The target is a CENP-V/GFA domain-containing protein.

Target sequence: MADDILISTCQCGKVQCQGVGRPIISGVCYCDDCQAGADMVEALDGAAQVRDDDGGSHYLTYRDDRFSCTKRADLLRAYKNRPDAPTDRMVASCCNTAMFLKFSKGHWTSAYARRFEGDAPSVEMRTQMRFRDSDLPLPDDAPNYQTFGVRLFWRLLTSRIAMIFG

Starting binder sequence: QPFRVSVREFTRLFRRNLRRIGDFLFGPDSDEMFFDIFEGDDLNEELVDELERQFRQWVRRKLARGQARVVQAIYQLFQRIVRQQ

This is the structural model for those sequences.
Amino acid sequence: MADDILISTCQCGKVQCQGVGRPIISGVCYCDDCQAGADMVEALDGAAQVRDDDGGSHYLTYRDDRFSCTKRADLLRAYKNRPDAPTDRMVASCCNTAMFLKFSKGHWTSAYARRFEGDAPSVEMRTQMRFRDSDLPLPDDAPNYQTFGVRLFWRLLTSRIAMIFG
Amino acid sequence: QPFRVSVREFTRLFRRNLRRIGDFLFGPDSDEMFFDIFEGDDLNEELVDELERQFRQWVRRKLARGQARVVQAIYQLFQRIVRQQ
């Protein structure tokens, strides 16, 4: 069976989303926008934590045609870091659980790995490490990139090419 | 269709048109993820050099694995993206 399904749920169980098949990438980002976005959504009343202990935000990134919300998508509310931000942080309003990031003109969805049932796919890379502000030991389970990860660029490129030809 | 241009020529097409290719593939407002490369006042040539090097290696790897038709198709896609400007 080539197309496994991973299920993502909010804290209270009402909102459910799913990713079909392997995500484009399982990655952790430390950039300033991820820090600001996490501060914002973690401040919501009753919110779930979205960052790992060292400040990284772990996402499973899917093609837009491979990720969808299957239950109570009507409870999702968009938050932006600033009025002109290209990214909506989608929060399940029933329990103020941040679920995923949606790019306004992009072709993929970055879903918070912490919301998925079972073991999420292993971290494949960490990016924007220059913004990491933690005394915890550097993780050694995946490549650490100080700025933009070239592998992330290629994963998005090849995914987009596949969408165009496929 | 077999790959009919050199790796160097394809790499140059990519490097010279990185902004147009990025805009088409990722959307013109994906600057939040790629601002170090595409739209910042502080364009980091070291990052662009690294992208160019990785692109060249990726093309060489595909050709070494006998995937010349795939490489040619991607090259033609990039040519179309550039010509739409």
């Amino acid at each position: 069976m080539a197309d496994d399904i991973l299920i993502s749920t909010c804290q209270c169980g009402k909102v459910q989303c799913q990713g079909v098949g392997r995500p484009i990438i399982s990655g952790v980002c430390y950039c300033d926008d991820c820090q600001a976005g996490a501060d914002m959504v973690e401040a919501l009343d009753g919110a779930a934590q979205v960052r790992d202990d060292d400040g990284g935000s772990h996402y499973l990134t899917y093609r837009d045609d491979r990720f969808s919300c299957t239950k109570r998508a009507d409870l999702l509310r968009a938050y932006k870091n600033r009025p002109d931000a290209p990214t909506d942080r989608m929060v399940a309003s029933c329990c103020n659980t941040a679920m995923f990031l949606k790019f306004s003109k992009g072709h993929w969805t970055s879903a918070y790995a912490r919301r998925f049932e079972g073991d999420a796919p292993s971290v494949e890379m960490r990016t924007q490490m220059r913004f990491r502000d933690s005394d915890l030991p550097l993780p050694d389970d995946a490549p650490n990139y100080q700025t933009f990860g070239v592998r992330l660029f290629w994963r998005l490129l090849t995914s987009r090419i596949a969408m165009i030809f496929g | 269709q077999p790959f009919r241009v050199s790796v160097r020529e394809f790499t140059r097409l990519f490097r010279r048109n990185l902004r147009r290719i990025g805009d088409f593939l990722f959307g013109p407002d994906s600057d939040e993820m790629f601002f170090d490369i595409f739209e910042g006042d502080d364009l980091n040539e070291e990052l662009v050099d690294e992208l160019e090097r990785q692109f060249r290696q990726w093309v060489r790897r595909k050709l070494a694995r006998g995937q010349a038709r795939v490489v040619q198709a991607i090259y033609q896609l990039f040519q179309r993206i550039v010509r739409q400007q």

All structures and binding outcomes here are computed predictions, not measurements.

The first mutant pairs L18G with E32I and is expected to be a weaker binder than the start. In the starting binder, L18 on helix 1 rests against target F153, and loop residue E32 lies against target P86. The mutant has no reliable modelled pose. Glycine removes a nonpolar side chain and can loosen a helix, while isoleucine removes a charge, so either swap could be responsible.

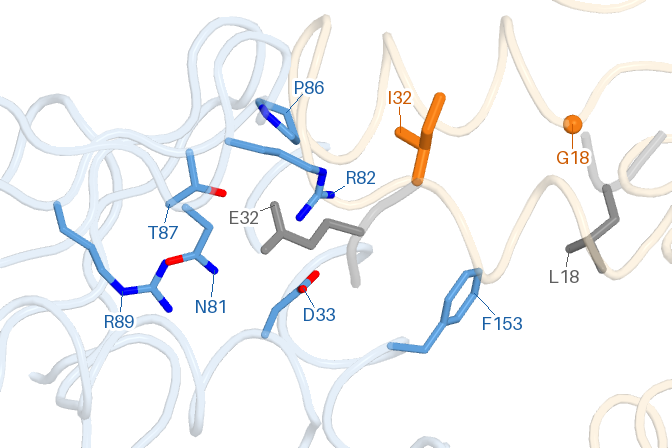
L18G and E32I laid onto the earlier pose near target F153, P86 and R82, with old side chains gray, new ones orange and target residues blue. In every panel, a dashed line is a polar contact in that particular model; the discussion ignores those that don't recur across predictions.

L25Y, on helix 1, is inferior to the start by the score. Binder L25 contacts target L157 and R160, and its backbone hydrogen-bonds to that arginine. With tyrosine, the binder cannot be placed with confidence. Either the larger ring or its polar hydroxyl may fit poorly here.

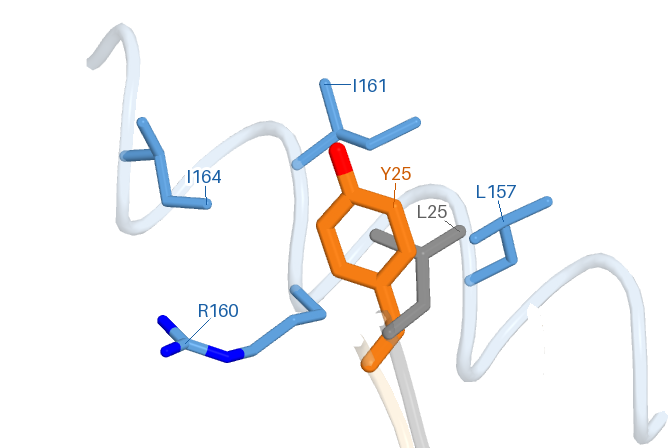
L25Y beside target L157, R160, I161 and I164.

A73R, on helix 3, leaves the score about level, and the start remains the best design so far. The alanine only grazes target F165, whereas arginine lies against it. A long side chain can reach the ring, but the added contact brings no clear predicted benefit.

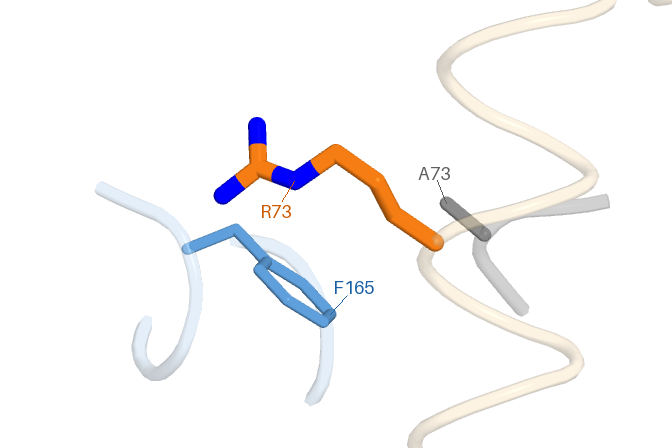
A73R beside target F165.

Combining F26Y and F78D gives a mutant that is expected to bind more weakly. Binder F26, on helix 1, sits among target W108, F153, L156 and L157, while binder F78, on helix 3, has no consistent target contact. No dependable pose emerges for the pair. A hydroxyl in that hydrophobic patch could be costly, and aspartate could disturb the binder's fold, but the two effects cannot be separated.

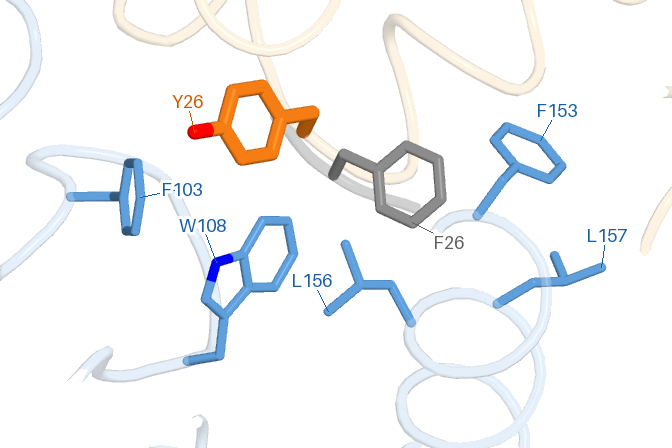
F26Y laid onto the earlier pose among target F103, W108, F153, L156 and L157.

With F55Y on helix 2, the design is inferior by the score. Binder F55 meets target W154 in the start, and the mutant's placement is uncertain. The swap adds only a hydroxyl, which suggests that the surroundings of this ring do not readily accept a polar group.

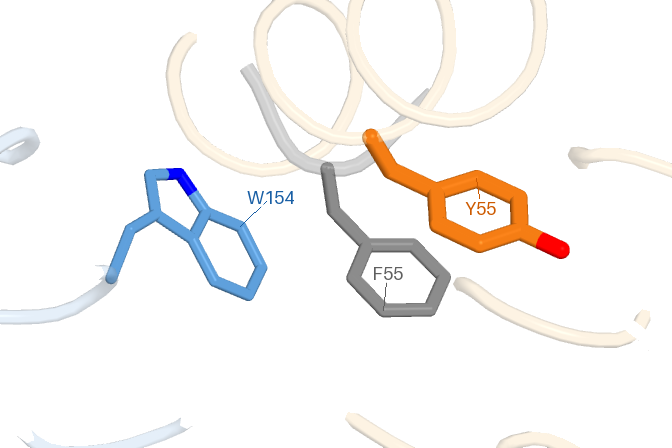
F55Y laid onto the earlier pose beside target W154.

The L25F mutant is expected to bind about as well as the start and is not carried forward. Phenylalanine keeps the contacts with target L157 and R160 and extends to I161 and I164, though the backbone hydrogen bond is no longer seen. Binder M33 also gains target F148. Since a ring is tolerated, the hydroxyl is the likelier problem in L25Y.

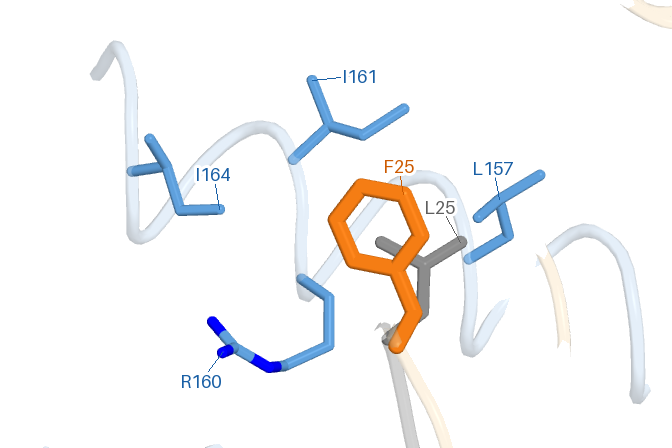
L25F beside target L157, R160, I161 and I164.

E50V, on helix 2, makes little difference to the score and is set aside. Glutamate and valine both lie against target V150. Making this contact more hydrophobic appears to offer no net advantage.

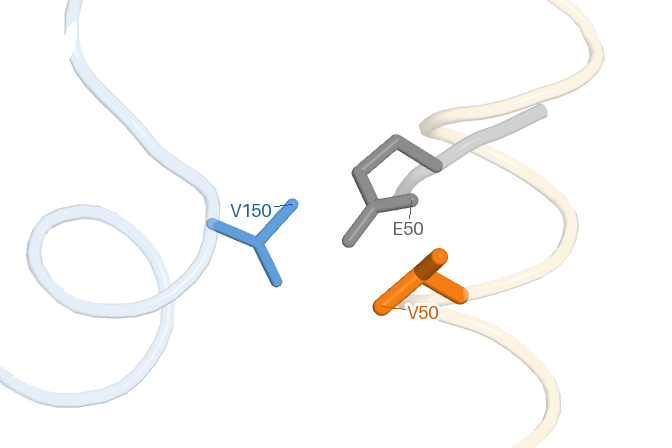
E50V beside target V150.

The loop swap D36L yields a weaker predicted binder. Binder D36 forms a salt bridge with target R130, which leucine cannot do, and the mutant finds no convincing pose. This part of the target probably needs a charged partner more than extra hydrophobic surface.

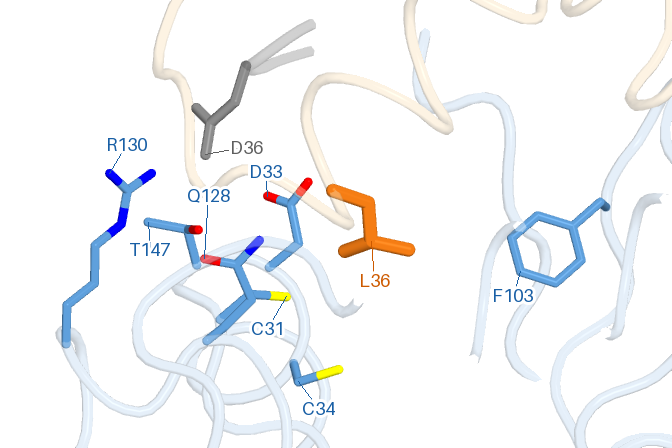
D36L laid onto the earlier pose near target Q128, R130 and T147.

By the score, F55H is inferior to the start. Histidine offers a smaller, more polar ring in place of the phenylalanine against target W154, and the modelled complex is unreliable. Together with F55Y, this suggests that being aromatic is not enough and that the side chain must also be nonpolar.

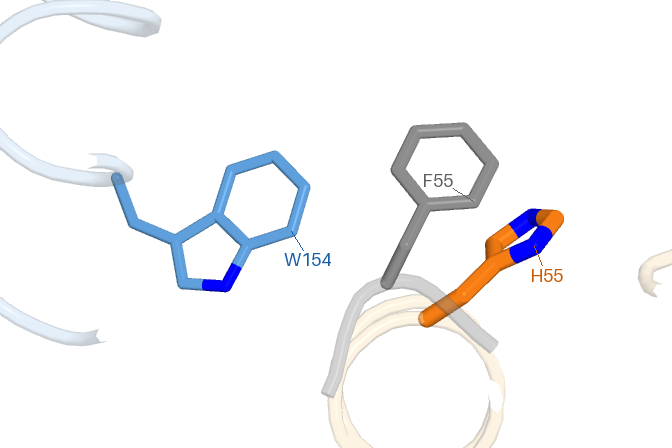
F55H laid onto the earlier pose beside target W154.

A mutant carrying M33Q and V70L is roughly equal to the start by the score, so neither swap is kept. Binder loop residue M33 touches target F103 and W108. Glutamine retains F103, gives up W108 and hydrogen-bonds to target T87. Nearby, binder F34 trades target L156 for F103, and binder F35 gains target F148 and F153. Position 70, on helix 3, has no stable target contact with either side chain. The loop's gains and losses may simply cancel.

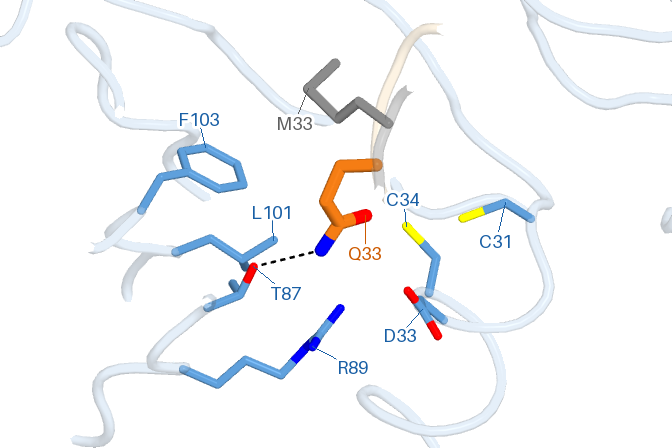
M33Q near target T87, R89, L101 and F103.

D29G together with I74Q is expected to weaken binding. In the start, binder loop residue D29 brushes target P86 and K105, and binder I74, on helix 3, presses against target I161. The mutant has no trustworthy pose. Glutamine puts a polar amide at a hydrophobic contact, and glycine may make the loop more flexible, so either could contribute.

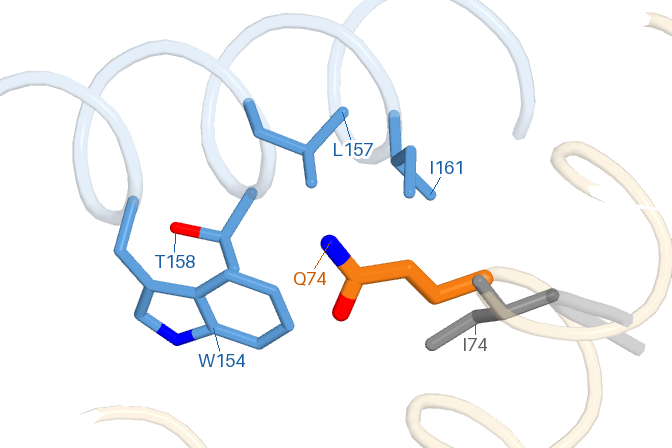
I74Q near target W154, L157, T158 and I161.

Q54L, on helix 2, is superior by the score and becomes the best design so far. Both side chains rest on target W154, but leucine plausibly makes a better partner for the broad, largely nonpolar indole than glutamine does. Binder F78 also comes into contact with target I161. The following mutants carry L54.

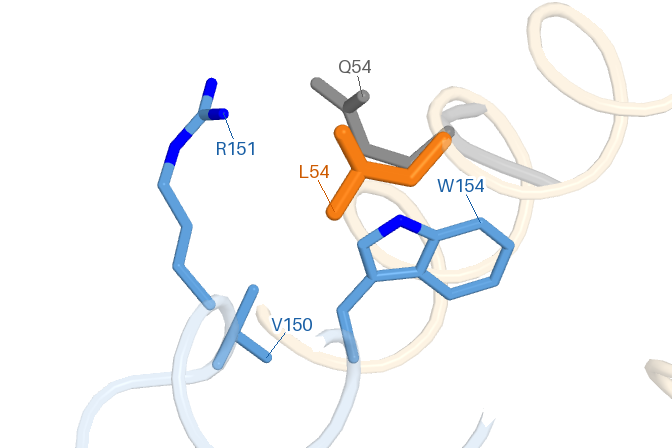
Q54L near target V150, R151 and W154, with the old binder laid onto the new pose.

Adding F55L gives a mutant expected to be a weaker binder than the best design so far. Leucine still reaches target W154, but binder W58 loses its contacts with target T158 and I161. Hydrophobicity alone therefore seems insufficient. All three swaps at position 55 fit a preference for phenylalanine's large, flat, nonpolar ring.

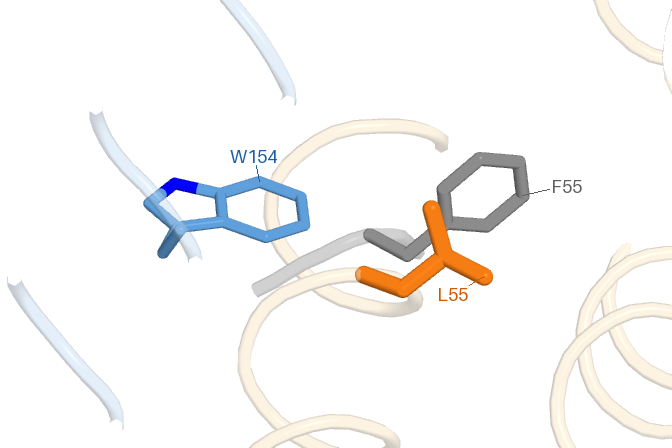
F55L beside target W154.

G22K and A73R, added together to the Q54L design, make it far superior by the score, and both are carried forward. Binder G22, on helix 1, has no lasting target contact, whereas lysine lies against target F153, perhaps using its long hydrocarbon stem to cover the ring. Lysine also favors a helix more than glycine does. Binder position 73 contacts target F165 both before and after the swap.

The neighbors shift too. Binder F26 leaves target F153 and gains G106 and R160, binder S30 gains target F103, and binder D29 stops packing against target K105. The earlier neutral result for A73R points toward G22K, but that mutant lacked L54 and G22K is not tested alone, so the gain belongs to the pair.

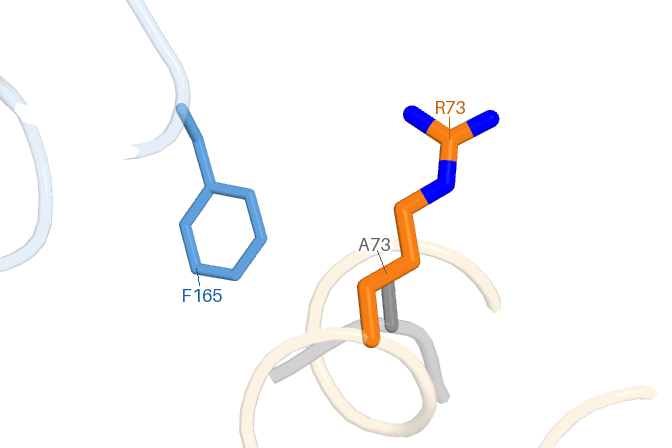
A73R beside target F165.

L51F, on helix 2, is inferior by the score to the best design so far. Phenylalanine touches target V150 and F153 just as leucine does, while binder M33 loses target T87. The local contacts do not explain the result, though the bulkier ring might shift how the binder sits.

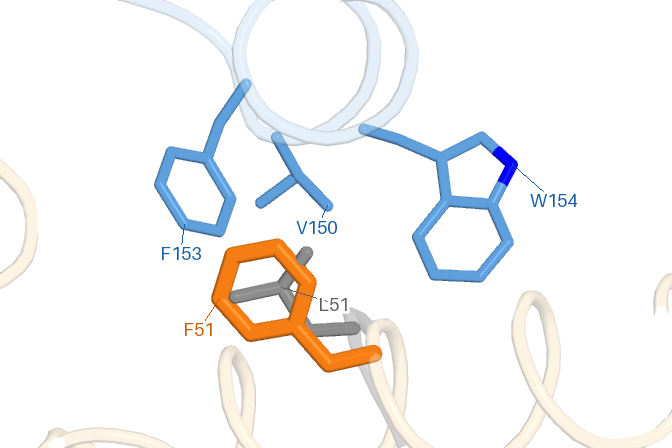
L51F near target V150, F153 and W154.

With F35P in the loop, the mutant is expected to be a stronger binder and becomes the best design so far. Binder F35 only skims target Q128 and R130, whereas proline settles against target F148. Binder M33 also gains target P86. Proline restricts the backbone and may hold the loop in a shape that suits this surface.

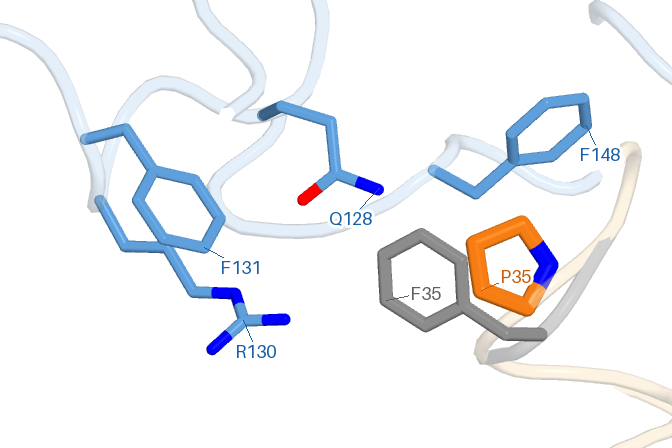
F35P near target Q128, R130, F131 and F148.

The best design overall carries G22K, F35P, Q54L and A73R. It is far superior to the start by the score, and its interface is predicted with confidence.

Final binder sequence: QPFRVSVREFTRLFRRNLRRIKDFLFGPDSDEMFPDIFEGDDLNEELVDELERLFRQWVRRKLARGQARVVQRIYQLFQRIVRQQ

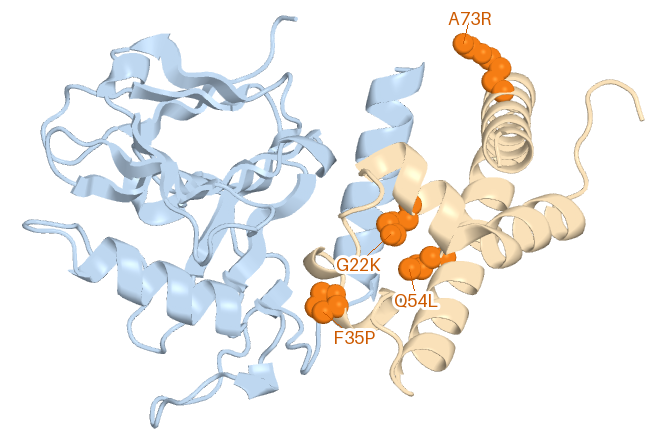
The whole final complex, with the target pale blue, the binder pale orange and the side chains that differ from the start as orange spheres.

The predictions favor a binder that covers the target's hydrophobic helical surface, from V150 to F165, mostly with nonpolar side chains. On binder helix 1, L18 and the long K22 meet target F153, position 25 accepts leucine or phenylalanine, and F26 lies against target W108, L156 and L157. On helix 2, leucine is preferred to phenylalanine at 51, and leucine at 54 and phenylalanine at 55 suit target W154, while position 50 takes glutamate or valine. On helix 3, I74, L77 and F78 cover target I161, I164 and F165, and R73 is favored in combination with K22. In the binder's loop, the predictions favor proline at 35 against target F148 and an acidic side chain at 36 for target R130, with M33 and F34 supplying nonpolar contacts.

They argue against tyrosine at binder position 25, polar rings or leucine at 55, and trading the charge at 36 for leucine. L18G with E32I, F26Y with F78D, and D29G with I74Q are also disfavored, though only as pairs. Extra contacts alone do not ensure stronger predicted binding.